An exposed β-strand edge beside a greasy patch poses a two-part chemical problem. A binder has to satisfy the strand's backbone hydrogen bonds while covering the nonpolar side chains nearby, and it must also accommodate the charges around the rim. The target here was such a surface, on a DUF1934 domain-containing protein from Clostridium.

Target sequence: MRVFQLKKDNEYYVDQDIFNMKIERVNKINCITIDNPVQNNCLCVLNHLVCKSEENKNTAHLIITDDDKQLKDTVTFGGLAIGYKYDKGEPLDNLEIDIVNIDINREIDMLEKYSLIILPGGNIQIKLEEPQEKMSLRISVGKENI

Starting design, a 76-residue minibinder: MEELIKEIEEEIKKIDNPSVKEVAEQALLIAVKLNDEEALESLLEALQNKDIEVSEDGVIKIKLRMSGGYILEYVN

Structure prediction before any mutation:
Amino acid sequence: MRVFQLKKDNEYYVDQDIFNMKIERVNKINCITIDNPVQNNCLCVLNHLVCKSEENKNTAHLIITDDDKQLKDTVTFGGLAIGYKYDKGEPLDNLEIDIVNIDINREIDMLEKYSLIILPGGNIQIKLEEPQEKMSLRISVGKENI
Amino acid sequence: MEELIKEIEEEIKKIDNPSVKEVAEQALLIAVKLNDEEALESLLEALQNKDIEVSEDGVIKIKLRMSGGYILEYVN
């Protein structure tokens, strides 16, 4: 897999951009994907991944995968492809690195105690135990050209 | 810093396990692009001492010191 943890109490200093996303869908989703495309010429430092559930309590699984399935309706930010989906099945080649409980209308940083370094071809997923229609996500990412 | 990179590249060539070799190459790339000499030194030390572990489950363990007291760790 093409992801490293950088363990610290504070964020690793890089020049970083903040991406805010609000999901409001007619159909529920249960997975948010953050992909550094294999053809990208950058290394990404993900310092914060702040989420908030607007409807219900939930449990989020932070997953790293080699699954390079093409996603529809992605948004590109800082070279990362960010998408969401409803997925009943799990790829066999994934690794759960954390589990985070999400309270209603409270922000929680899934990367409170570490940053993630995502190399080209690296993919992370936020898998929700309960499908949701509404969710807020704030992503703090730094980027270094390769 | 270029001398450290060359030494690390020579040590990586000695690695037989393709998965371990790839992870070491990824760690080198990170240390170079973040311009972190302590990470380069830590990587060279780990390679020379054969401190990159592969558990019975095939899990690759690599931990590197970085500048500022941070720890870089491969995610399996």

The binder's third strand paired with the target's first, from V3 to K7, while its second helix lay across the target's F4, L43, I117 and L119. Each trial made one substitution in the running best. All structures and outcomes here were computed, and none was measured in an assay.

The first trial was E73M. In the binder's third strand, E73 made a backbone hydrogen bond with the target's Q5 and a salt bridge with its K7. The substitution was predicted to destabilize the complex severely, and no reliable binding pose emerged. Methionine keeps the backbone groups but has no charge, so the lost salt bridge was a likely cause.

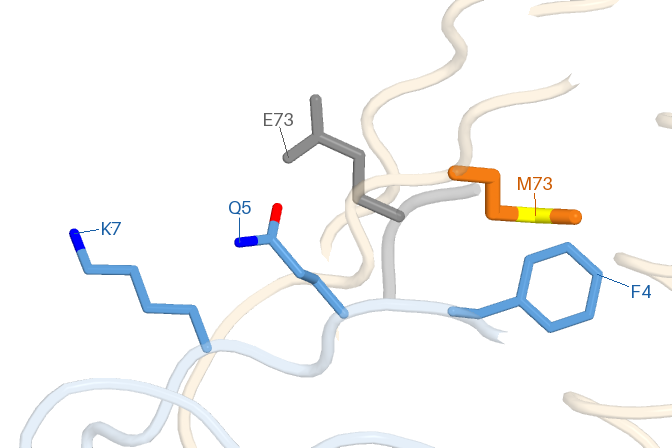
E73M beside the target's F4, Q5 and K7, with the old side chain in gray, the new one in orange and target residues in blue. Throughout, dashed lines are the polar contacts of just the one model drawn; the text follows the consensus of the predictions, so the two can differ.

Next came Y70R, near the start of that strand, where the tyrosine rested against the target's K8 and Y12. The score barely moved, and the starting design remained the running best. Arginine leaned on the target's L6 instead, its long carbon stem perhaps making up for the ring.

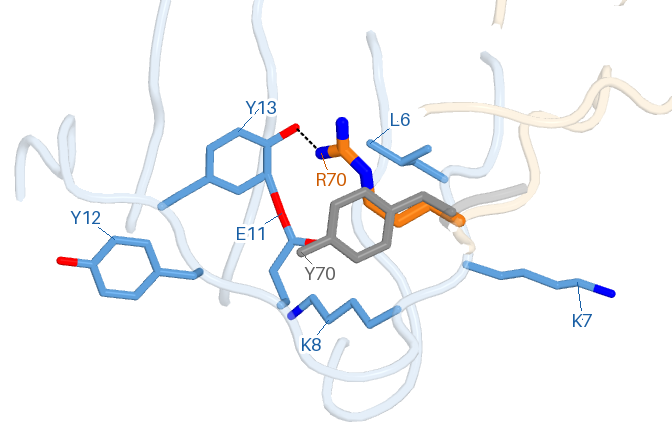
Y70R with the target's L6, K7, K8, E11, Y12 and Y13.

L72E changed a strand residue that sat against the target's F4 and L6. The variant was far inferior by the score and could not be placed on the target with confidence. Burying a carboxylate against two nonpolar side chains would strip away its water without supplying a partner, which probably explained the result.

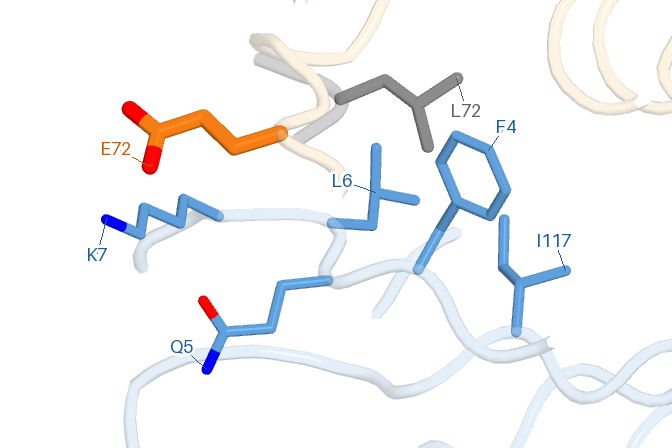
L72E overlaid on the earlier design's pose, near the target's F4, Q5, L6, K7 and I117.

E73T returned to the glutamate that paired with the target's Q5 and K7. A large destabilization was predicted, with the binding mode left uncertain. Threonine is polar and suits β-strands, but it is short and neutral. Like methionine, it could not offer the lysine a countercharge.

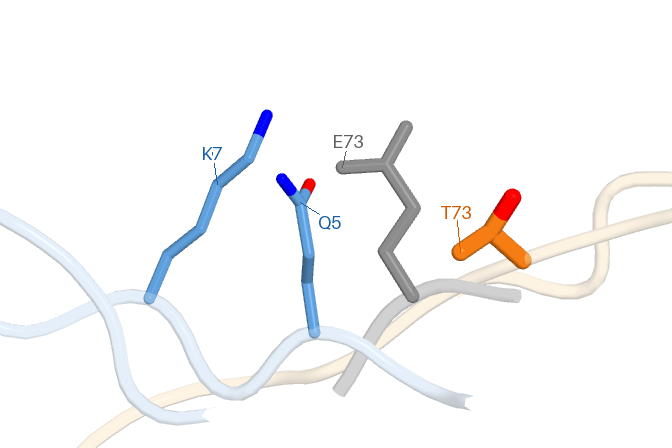
E73T overlaid on the earlier design's pose, beside the target's Q5 and K7.

L72F put an aromatic ring in place of the leucine touching the target's F4 and L6. By the score this was much inferior, and it yielded no trustworthy pose. Taken with the glutamate result, it suggested that the space required both nonpolar chemistry and a particular shape, with a rigid ring probably too bulky.

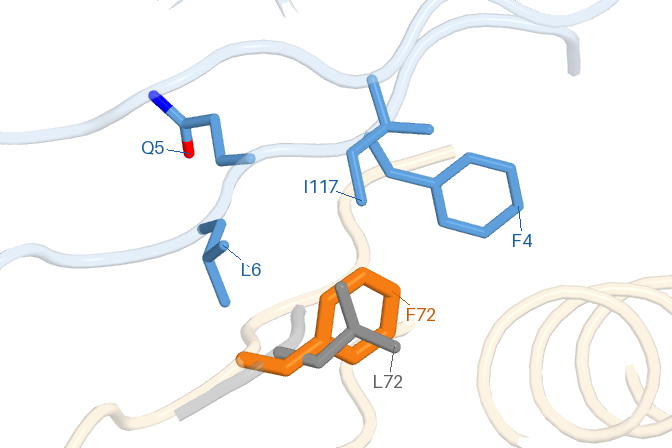
L72F with the target's F4, Q5, L6 and I117.

V75L lay in the loop just past the binder's third strand. The valine formed a backbone hydrogen bond with the target's V3 and nestled against V3, F4, Q5 and I64. The substitution was predicted to stabilize the complex and became the running best. Leucine kept those contacts and extended to the target's L95 and I97, apparently filling a hydrophobic recess more completely. That seemed to outweigh two changes elsewhere: the binder's L34 left the target's Y12, and its K63 approached the similarly charged K7.

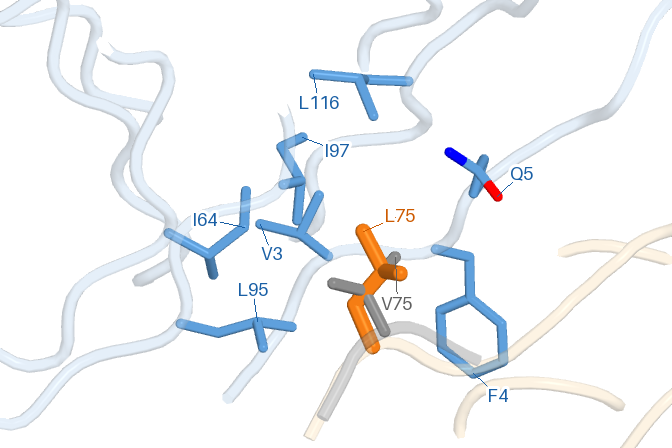
V75L among the target's V3, F4, Q5, I64, L95, I97 and L116.

I71T altered a strand residue that met the target through a backbone hydrogen bond with K7. It proved inferior by the score and was dropped. The bond survived, and the binder's K63 even moved away from K7, so the contacts did not explain the decline. Isoleucine may have helped support the binder's own sheet.

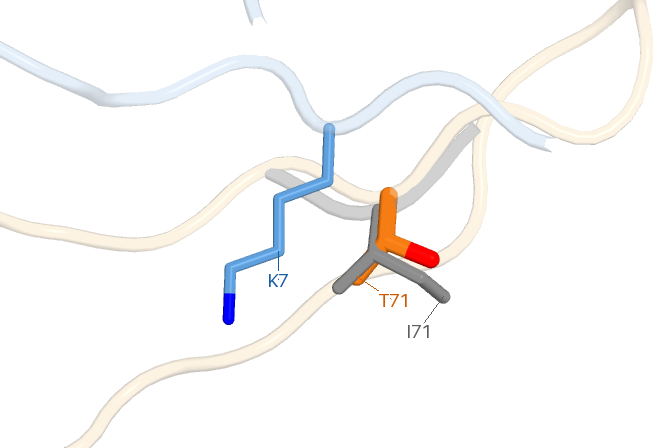
I71T beside the target's K7.

Y74P replaced a strand tyrosine that lay against the target's M1 and F4 and hydrogen-bonded to the M1 backbone. The prediction was a less stable complex. Proline touched F4 but lost both interactions with M1, and the neighboring L75 no longer reached the target's L95. The missing phenol ring probably mattered, as might proline's poor fit to a regular strand.

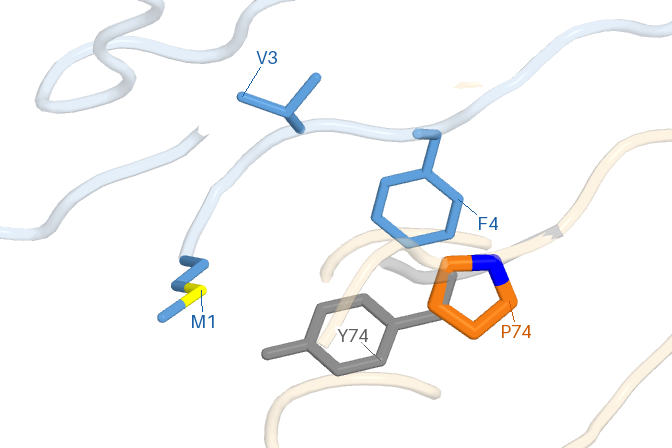
Y74P with the target's M1, V3 and F4.

K33A moved to the binder's second helix, where the lysine in the running best lay along the target's L43 and I146. This variant was superior by the score and was carried forward alongside V75L. Alanine kept only the L43 contact, but the binder's I30 now touched L43 too, L34 met the target's E144, and Y70 met its E11. The binder's K63 drew away from K7, while L75 lost touch with L95. Removing a long, charged side chain from nonpolar surroundings may have let the helix settle better, and alanine also favors helices.

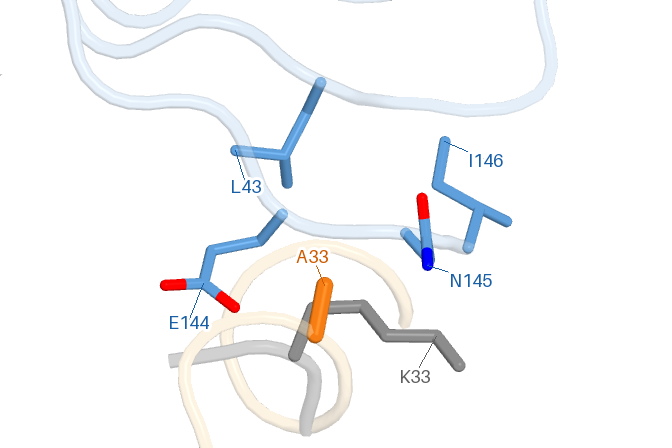
K33A near the target's L43, E144, N145 and I146.

One helical turn earlier, L29T changed a leucine that touched the target's I146. Predicted stability was essentially unchanged, so the running best kept its leucine. Threonine still reached I146, and the binder's Y70 gained a hydrogen bond to the target's N10 backbone. A smaller, partly polar side chain appeared sufficient here.

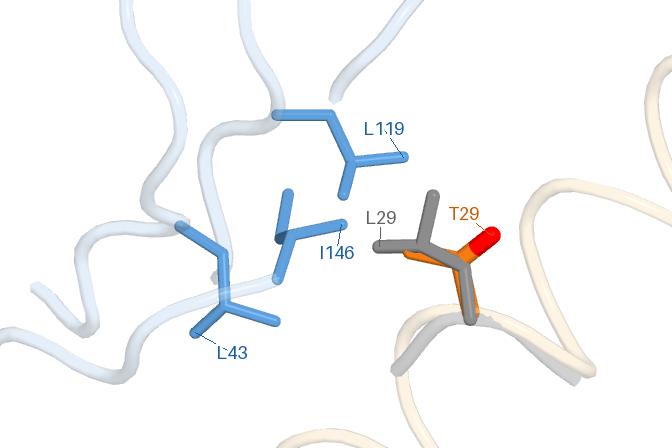
L29T with the target's L43, L119 and I146.

E22D shortened the helix glutamate that formed a salt bridge with the target's R2. The two designs were about level by the score, and E22 stayed. Aspartate only grazed R2, which suggested that this ion pair contributed little.

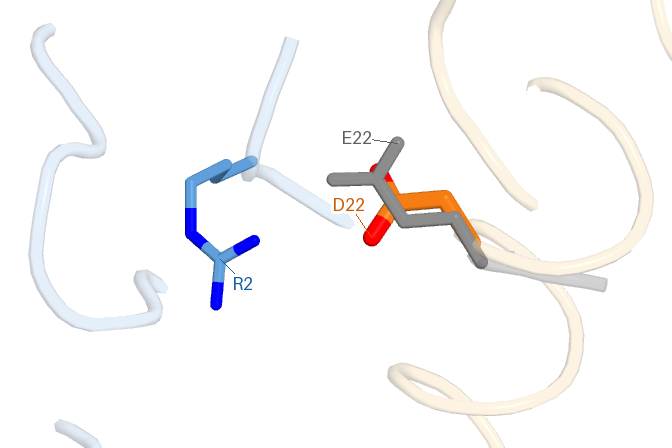
E22D beside the target's R2.

Y70Q revisited the strand tyrosine, which by then contacted the target's L6, K8, E11 and Y12 and hydrogen-bonded to the backbone of the last two. No appreciable change in stability was predicted, and the substitution was not adopted. Glutamine retained only the contacts with L6 and Y12, while the binder's Q26 reached the target's R2 and L75 regained L95. As with arginine, the ring seemed dispensable despite its many neighbors.

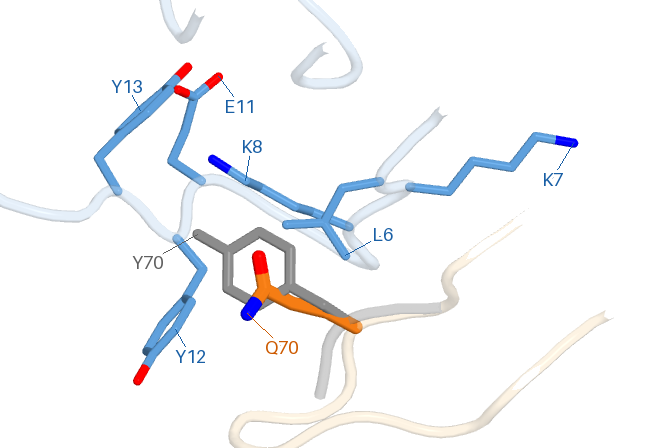
Y70Q with the target's L6, K7, K8, E11, Y12 and Y13.

E73I placed a branched, nonpolar side chain where glutamate bonded to the target's Q5 backbone and paired with K7. It was predicted to destabilize the complex greatly, leaving no dependable pose. Methionine, threonine and isoleucine differ in shape and polarity but all lack a negative charge, so the simplest inference was that K7 needed an acidic partner.

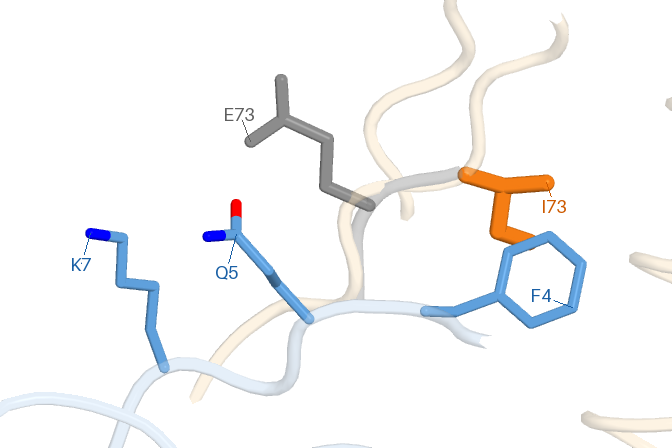
E73I beside the target's F4, Q5 and K7.

V23L enlarged a helix residue that only brushed the target's F4. The result was far inferior by the score. Leucine did make firmer contact with F4, and the binder's Y70 gained a hydrogen bond to the target's N10 backbone, but L75 lost its backbone bond to V3. The added bulk may have wedged the end of the paired strands apart.

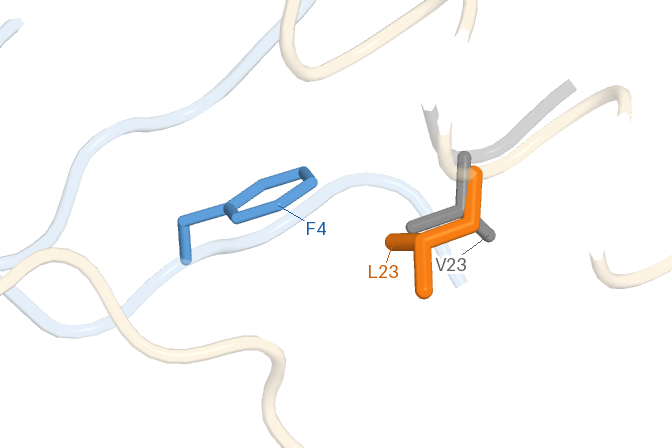
V23L against the target's F4.

L75I swapped in an isomer of the leucine that bonded to the target's V3 backbone and touched V3, F4, Q5, I64 and I97. This was predicted to destabilize the complex, and leucine remained. Isoleucine kept the same partners, and the binder's Q26 gained contact with R2, so the contacts offered no clear explanation. Valine and isoleucine both branch next to the backbone, and leucine's more distant fork may have fitted better.

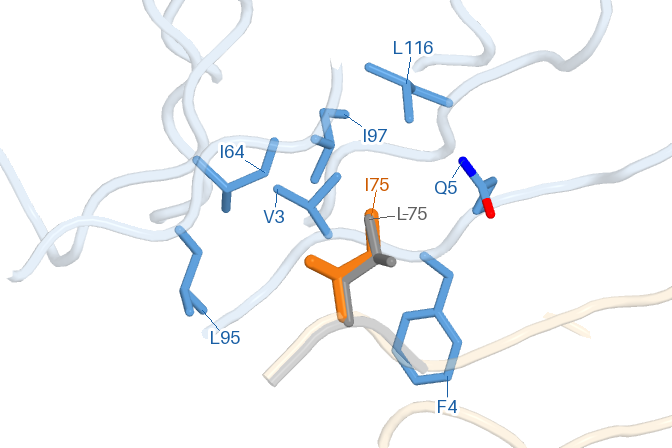
L75I among the target's V3, F4, Q5, I64, L95, I97 and L116.

Q26D introduced an acid at a helix position resting on the target's F4 and L119. The score was much the same, and the running best stood. Aspartate kept both contacts and formed a salt bridge with the target's R2, but the binder's E22 lost its own bridge to that arginine. The binder's V23 also gained contact with F4, while I30 left L43. One ion pair had apparently been traded for another.

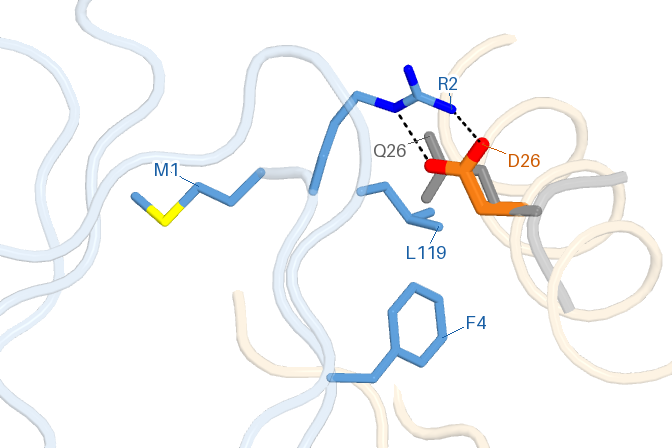
Q26D with the target's M1, R2, F4 and L119.

The best design overall carried K33A/V75L. It was far superior to the start by the score, and its interface was predicted with confidence.

Final design: MEELIKEIEEEIKKIDNPSVKEVAEQALLIAVALNDEEALESLLEALQNKDIEVSEDGVIKIKLRMSGGYILEYLN

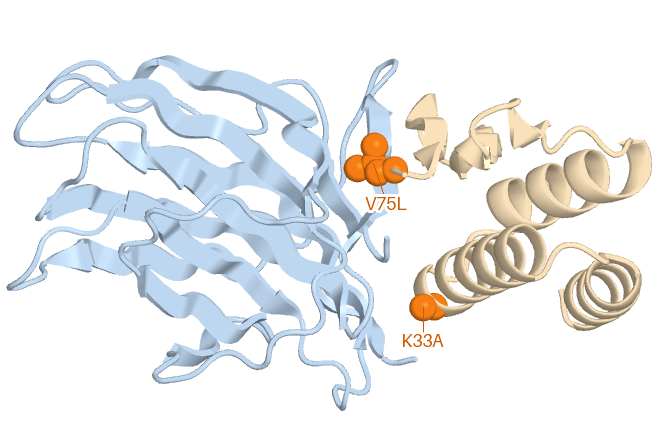
The final complex, with the target in pale blue, the binder in pale orange and the side chains that differ from the start as orange spheres.

For this target, the predictions favored a binder strand that paired along the exposed edge, with backbone bonds from G69, I71, E73 and L75 to the target's D9, K7, Q5 and V3. On that framework, they favored glutamate at 73 opposite the target's K7, leucine at 72 against F4 and L6, and tyrosine at 74 over M1 and F4. Leucine at 75 best suited the recess near the target's I64 and I97, and isoleucine was preferred to threonine at 71.

On the helix, the models favored a small alanine at 33 facing the target's L43 and a compact valine at 23 beside F4. The binder's I30 covered much of the hydrophobic patch, though it was never varied. Positions 22, 26, 29 and 70 tolerated the alternatives tried without clear gain. The changes to avoid, by these predictions, were removing the charge at 73, putting an acid or an aromatic ring at 72, using proline at 74, and adding bulk at 23.